Mutating a minibinder against a bacterial ferritin-like protein

The target is a bacterial ferritin-like diiron domain-containing protein.

Target sequence: MIELLNTALATEYVCTLRYYRHYFMAKGMLADAVKGEFLEHAQQEQAHAHRLAERIVQLGGEPDLNPDTLTKRSHAEYKEGSDLRDMVKENLIAERIAIDSYREMIDFIGDKDTTTKRILEDILAQEEEHADEFADLLEGWIGE

Starting binder sequence: MKKIELTPEDRELLNAARGTFHMLGKKWERAGDDEERRAKIRRKIDDTSAKLQILLDIIIERALNQ

Predicted structure:
């Protein structure tokens, strides 16, 4: 349990940093709406990390916050993104990885820990919304 | 007759706007009766529309000044 939650915690921090990177690097007048989505998602990922870290402590574990191994513990990758479209694509890939990871964790927990299961289900719902948003954005992206 | 030519940056910005409107339209459909979500979506649509108008004015003015 604790090891799985610490992997999810690392994934949330990597995603937080990736979204902040994309937020700061997204430029252009009409990029503001996409840039705003990156900031909102960064803040939500940081809130997810907070909930996971609190739960790990409640279960008698220790949150693993060592930055030296952060990216190795994470399921999702940190990607800098070469342009706005690439940033959206990379974020969609990372959201789908996170969704799959949360679904597997929820299935593993089953009925053994309903409090942790509820936390993961709430996070999963937000990650699914993130994926829908980016998929819709790319669907409307026509031409190069 | 002059033609309007788009730079690669112009095309990227127009695509970002088109994607944004498509995404916001889907979010609007999903929001249902949630007035707080709808108000937030409306503000994002209005902001994007205003900026699109400014971009189009810039592109047109650039073409007229060639």
């Amino acid at each position: 349990m604790i090891e799985l939650l610490n992997t999810a915690l690392a994934t949330e921090y990597v995603c937080t940093l990736r979204y902040y990177r994309h937020y700061f690097m997204a430029k252009g007048m009409l990029a503001d709406a996409v840039k705003g989505e990156f900031l909102e998602h960064a803040q939500q990922e940081q809130a997810h990390a907070h909930r996971l870290a609190e739960r790990i402590v409640q279960l008698g574990g220790e949150p693993d916050l060592n930055p030296d191994t952060l990216t190795k513990r994470s399921h999702a990758e940190y990607k800098e993104g070469s342009d706005l479209r690439d940033m959206v694509k990379e974020n969609l890939i990372a959201e789908r990885i996170a969704i799959d990871s949360y679904r597997e964790m929820i299935d593993f927990i089953g009925d053994k820990d309903t409090t942790t299961k509820r936390i993961l289900e709430d996070i999963l719902a937000q990650e699914e919304e993130h994926a829908d948003e980016f998929a819709d954005l790319l669907e409307g992206w026509i031409g190069e | 007759m002059k033609k309007i030519e788009l730079t690669p940056e112009d095309r990227e910005l127009l695509n970002a706007a088109r994607g944004t409107f498509h995404m916001l339209g889907k979010k609007w459909e999903r929001a249902g009766d949630d007035e707080e979500r709808r108000a937030k979506i409306r503000r994002k649509i209005d902001d994007t529309s205003a900026k699109l108008q400014i971009l189009l004015d810039i592109i047109i003015e650039r073409a007229l000044n060639q």

All structures and outcomes here are computed by a structural model, and none has been checked by measurement.

1. What does N15M + R30Y + L52D do to the starting binder? Result: Predicted affinity falls. The model cannot place this variant reliably. Originally, in the binder's first helix, N15 hydrogen-bonds to the backbone of target I142 and R30 forms a salt bridge with target D136. In its second helix, L52 rests on target L30. Losing either polar link could hurt, as could putting a charge beside leucine.

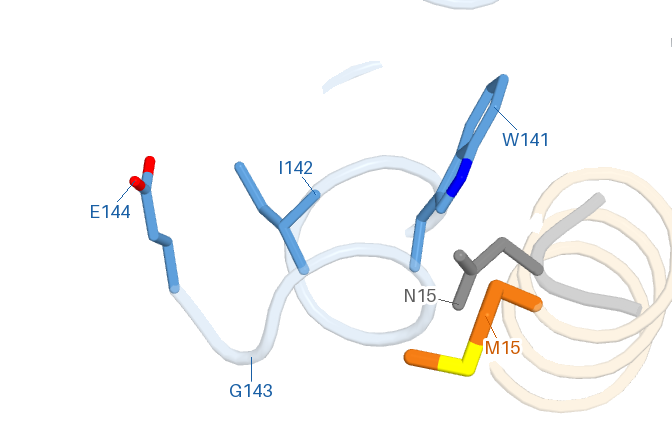
N15M near target W141 and I142, with the old side chain gray, the new one orange and target residues blue. In every panel, a dashed line is a polar contact in that particular model; some don't hold up in repeat predictions, and the text doesn't count them.

2. How does L13Y + L52A compare with the start? Result: Predicted affinity is about the same. Tyrosine in the first helix lies against target loop residues G28 and L30, as leucine did. A52 only grazes target L30, while binder L55 gains contact with target M29. A large side chain at 52 seems dispensable.

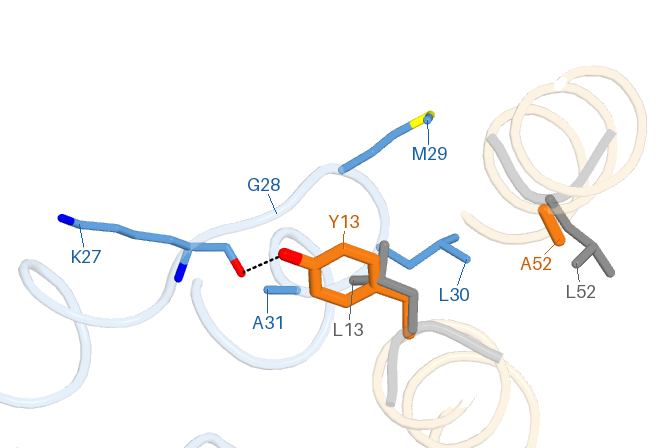
L13Y + L52A beside target G28, M29 and L30.

3. What happens with A17R + I58V? Result: Predicted affinity hardly changes, so the start stays. A17, in the first helix, touched target L30. Arginine hydrogen-bonds to that residue's backbone and pairs with target D32. V58, in the second helix, loses a faint contact with target M29, and binder L13 and K51 also lose some loop contacts. Gains and losses may cancel.

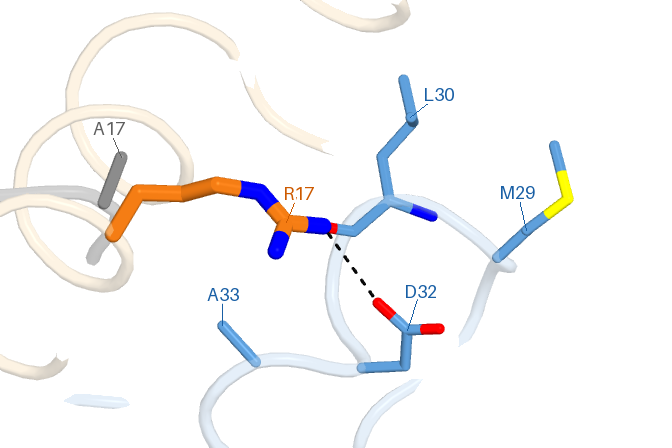
A17R with target L30, D32 and A33.

4. What is the effect of M23P + I54V + L55I? Result: The variant is less likely to bind, by the model. No dependable pose emerges. M23 reached from the first helix to target E37, E133, D136 and L137, while I54 and L55 covered target M29 and L30. Proline disrupts helices and is a plausible culprit, though it is not tested alone.

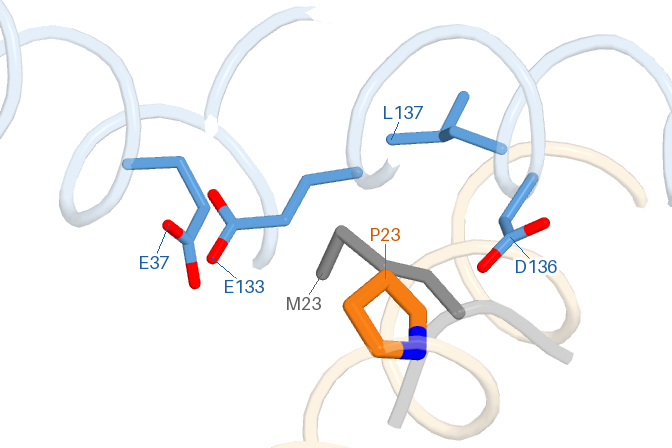
M23P near target E37, E133, D136 and L137.

5. How does K27I + R37K + K44S fare? Result: Predicted affinity is lower. The binder's placement becomes uncertain. All three original residues formed salt bridges: K27, in the first helix, with target E37 and E133, and in the second helix, R37 with target E129 and K44 with target E37 and E40. Removing two positive charges probably suits this acidic surface poorly.

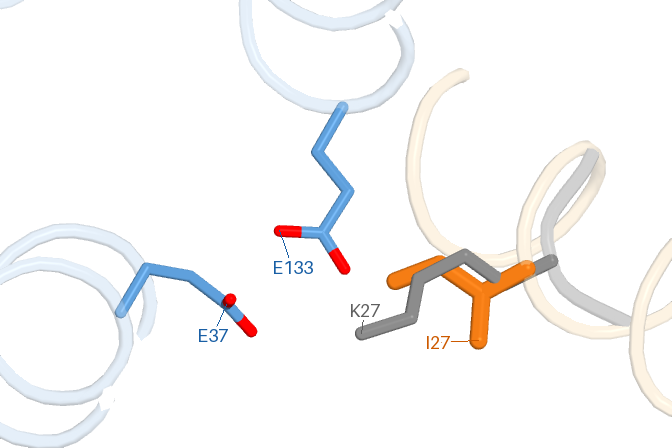
K27I, laid onto the earlier design's pose, with target E37 and E133.

6. What follows from G19D + T20Q + K51F? Result: The mutations are predicted to impair binding. The model finds no convincing complex. In the first helix, G19 lay close to target D136, L137, G140 and W141, and T20 touched target A33. K51, in the second, paired with target D32. Aspartate may be repelled by D136, and the other replacements may be too bulky.

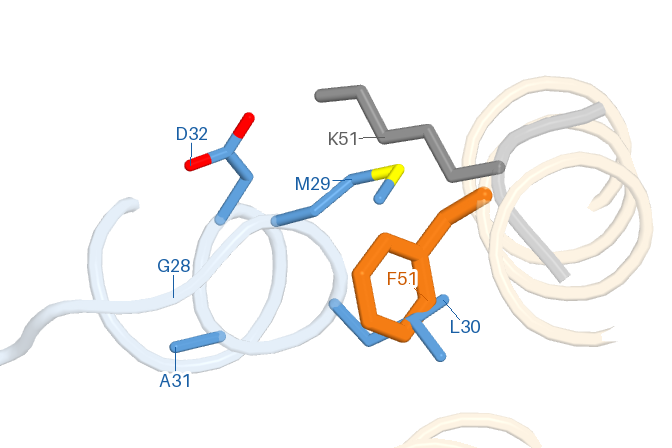
K51F, laid onto the earlier design's pose, near target M29, L30 and D32.

7. What does L13N + G19A bring? Result: Predicted affinity rises sharply, making this the best design so far. Where leucine only packed against the target loop, N13 hydrogen-bonds to the backbone of target M29 and L30. A19 settles against target L137, G140 and W141, which glycine scarcely reached. Alanine also favors helices more than glycine does. Either mutation, or both, could explain the gain.

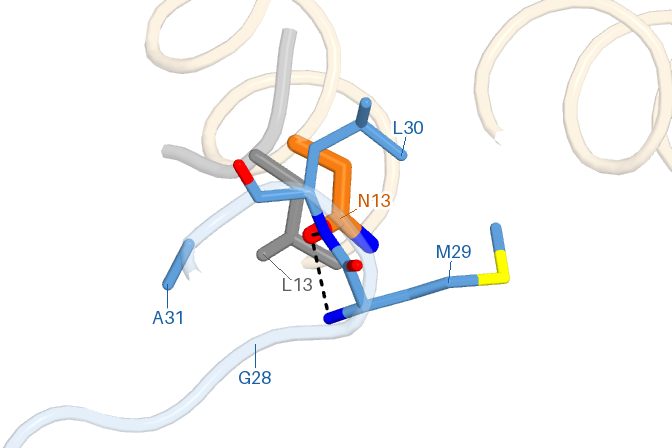
L13N beside target G28, M29 and L30.

8. What comes of adding N15Q + T20S? Result: Predicted affinity increases, and both mutations are carried forward. Q15 keeps asparagine's contacts with target W141 and I142, including the backbone hydrogen bond. T20 pressed on target A33, whereas the smaller S20 just brushes target L30, A33, V34 and L137. These contacts do not clearly explain the improvement.

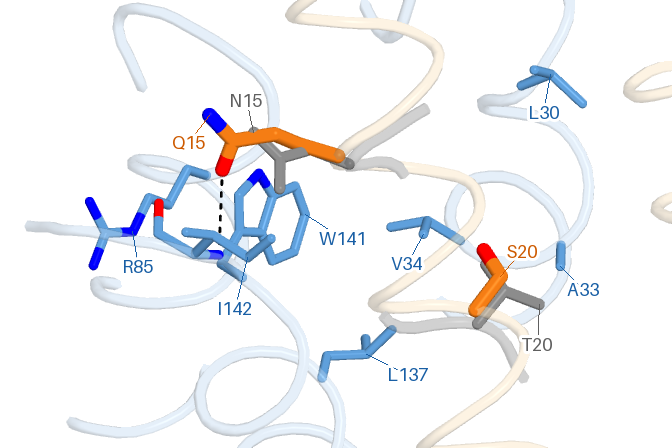
N15Q + T20S with target L30, A33, V34, L137, W141 and I142.

9. How does R37E + L52F compare with the best design so far? Result: Predicted affinity decreases. Binder R37 formed a salt bridge with target E129, and glutamate puts a like charge there instead. F52, despite its size, makes less contact with target L30 than leucine did. Charge repulsion is a likely contributor.

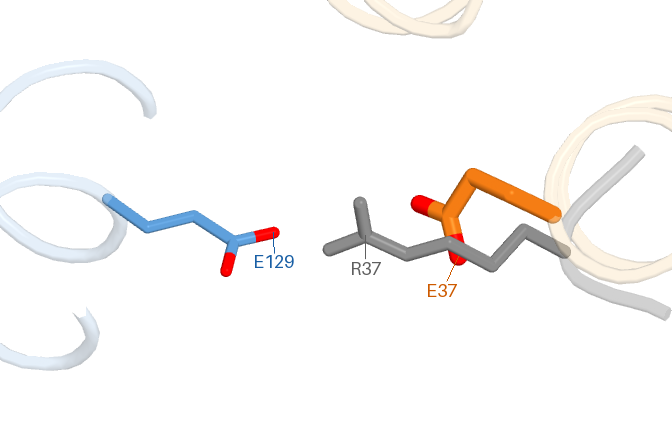
R37E near target E129.

10. What happens with A19R + M23I? Result: Predicted affinity drops steeply. The model no longer settles on a pose. A19 fitted against target L137 and W141, where arginine probably lacks room. Isoleucine, branched near the backbone, may also be unable to follow methionine's flexible path between target E37 and L137.

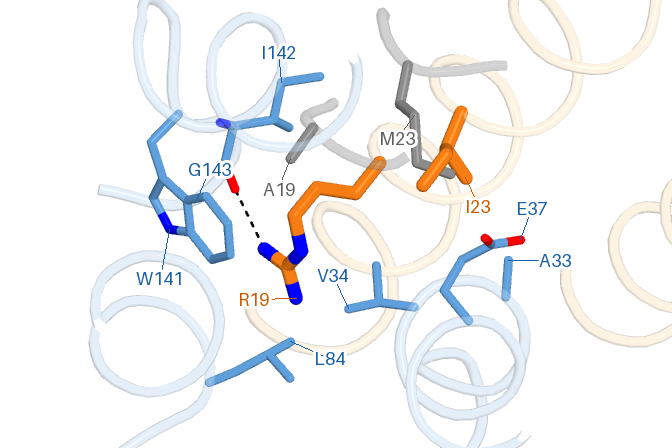
A19R + M23I with target A33, V34, E37 and W141.

11. What does K27S + K44D do? Result: This variant is far less likely to bind, by the model. Its position on the target is unresolved. Both lysines paired with target E37, with K27 also reaching target E133 and K44 target E40. Serine removes one positive charge and aspartate reverses the other, probably turning attraction into repulsion.

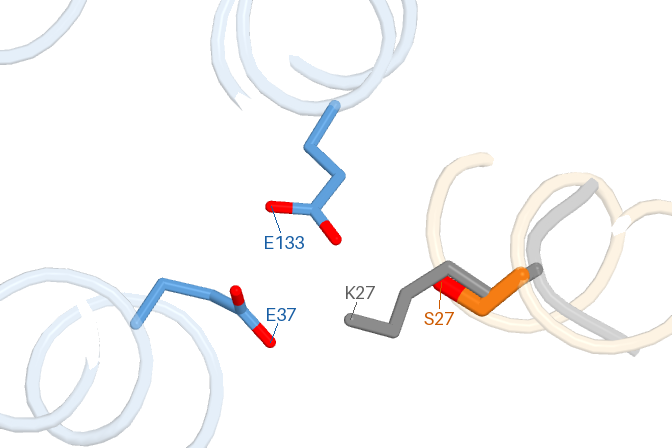
K27S, laid onto the earlier design's pose, with target E37 and E133.

12. What is the effect of R30K + K51R? Result: Predicted affinity stays roughly level, and neither mutation is kept. K30 forms a salt bridge with target D132 instead of D136. R51 retains lysine's pairing with target D32 and adds a hydrogen bond to the backbone of target M29. Preserving both charges may be why little changes.

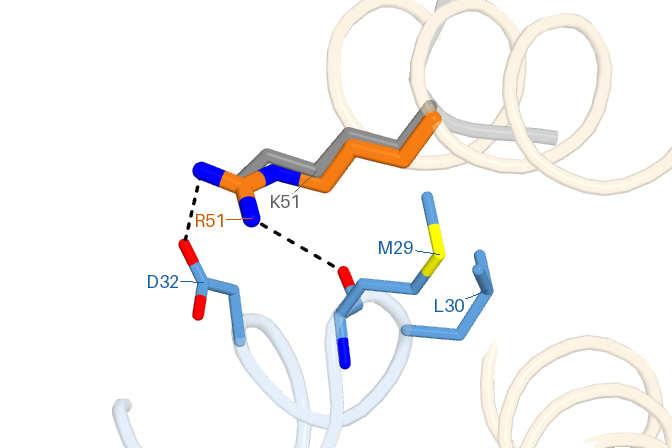
R30K + K51R is represented by K51R, with target M29, L30 and D32.

13. How does A16I + D33G + K51A fare? Result: The combination is predicted to improve binding and becomes the best design so far. A16, in the first helix, hardly reached the target, but I16 packs against the hydrophobic target residues L30, A31, L84 and W141. Position 33, in the binder's loop, makes no lasting contact before or after. A51 gives up the salt bridge to target D32 but still touches target L30. The added packing at 16 is a plausible, though not isolated, source of the gain.

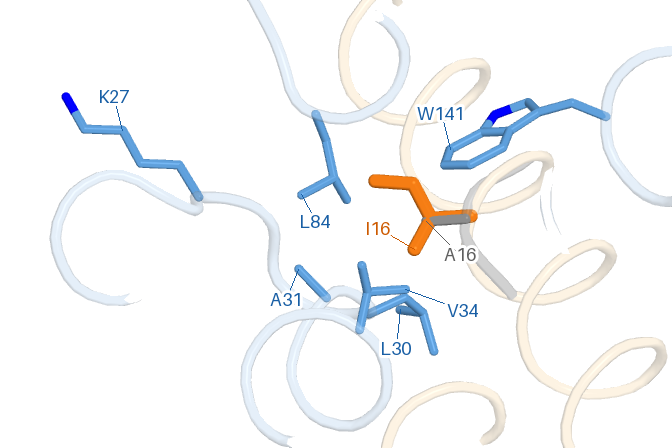
A16I among target L30, A31, L84 and W141.

14. What follows from I16L + M23P? Result: Predicted affinity is much lower. Compared with isoleucine, L16 gains target L137 but loses target A31 and L84. Of methionine's four partners, P23 keeps only target D136. Binder N13 also loses both hydrogen bonds to the target loop. Proline may distort the helix, although leucine's different shape could contribute.

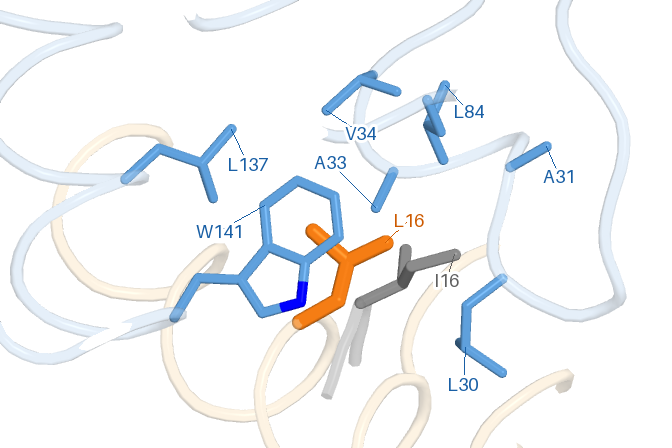
I16L among target L30, A31, L84, L137 and W141.

15. What does A19S + R30I do? Result: Predicted affinity falls. S19 keeps alanine's contacts and adds a hydrogen bond to the backbone of target L137. I30 loses arginine's contact with target D132 and its salt bridge to target D136. The missing charge seems the likelier cause, although serine may also be less comfortable in this nonpolar spot.

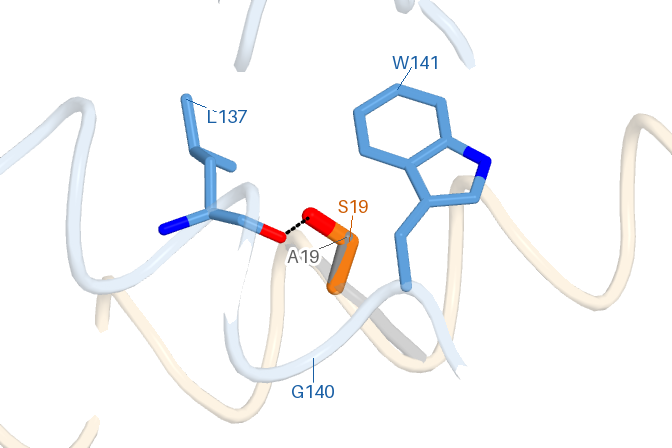
A19S with target L137, G140 and W141.

16. What happens with R30H + K40Y? Result: The pair is predicted to impair binding. Histidine, shorter than arginine and mostly uncharged, no longer holds target D132 or D136. In the second helix, Y40 replaces a salt bridge to target E40 with glancing contacts. Binder N13 and I16 also lose some loop contacts. Weaker charge pairing probably contributes.

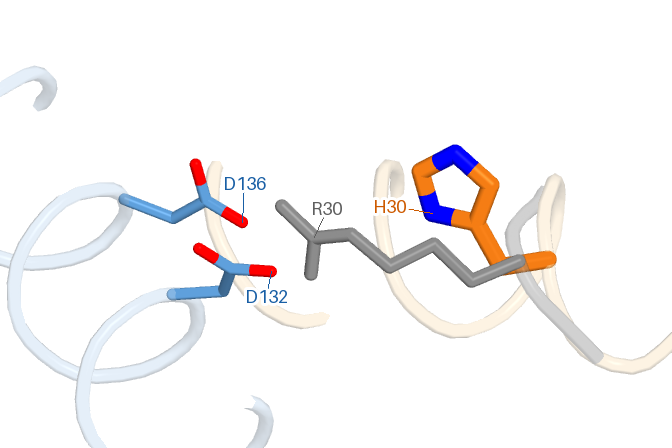
R30H near target D132 and D136.

17. How does R18Q + S20N + K44M compare? Result: Predicted affinity decreases greatly. In the first helix, R18 only skimmed target G140, while Q18 touches target I142. Unlike serine, N20 hydrogen-bonds to the backbone of target L30, but binder N13 loses its own bond there. M44 gives up the salt bridges to target E37 and E40. Lost positive charge and crowding at 20 could both matter.

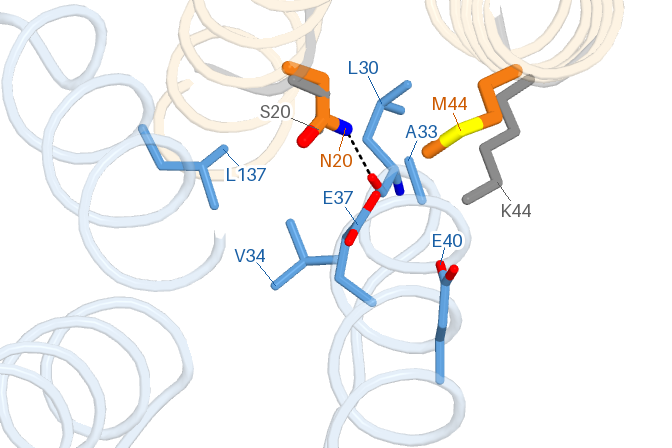
S20N + K44M with target L30, A33, E37 and E40.

The best design overall is variant 13, with far higher predicted affinity than the start. It carries L13N + N15Q + A16I + G19A + T20S + D33G + K51A.

Final binder sequence: MKKIELTPEDRENLQIARASFHMLGKKWERAGGDEERRAKIRRKIDDTSAALQILLDIIIERALNQ

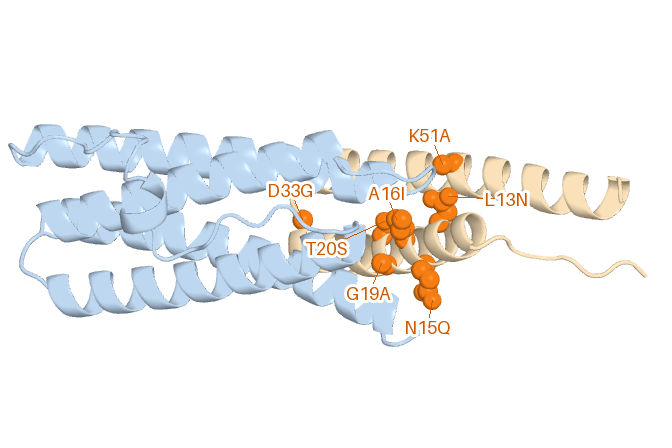
The final complex, with the target pale blue, the binder pale orange and side chains that differ from the start as orange spheres.

What does this target want from a binder? The predictions favor a closely fitted first helix: asparagine at 13 to bond with the backbone of target M29 and L30, isoleucine at 16 between target L30, L84 and W141, glutamine at 15 against target W141, and small residues at 19 and 20. Methionine at 23 spans the target's helices, H22 hydrogen-bonds to target E139, and hydrophobic I54, L55 and I58 cover the target loop.

They also favor positive side chains at binder positions 27, 30, 37, 40 and 44, facing target E37, E40, E129, D132, E133 and D136. Charge at 51 appears optional. The model disfavors variants that remove or reverse those five charges, put proline at 23, or place larger or charged residues at 19 and 20. Because every variant combines mutations, these preferences for individual positions remain inferences.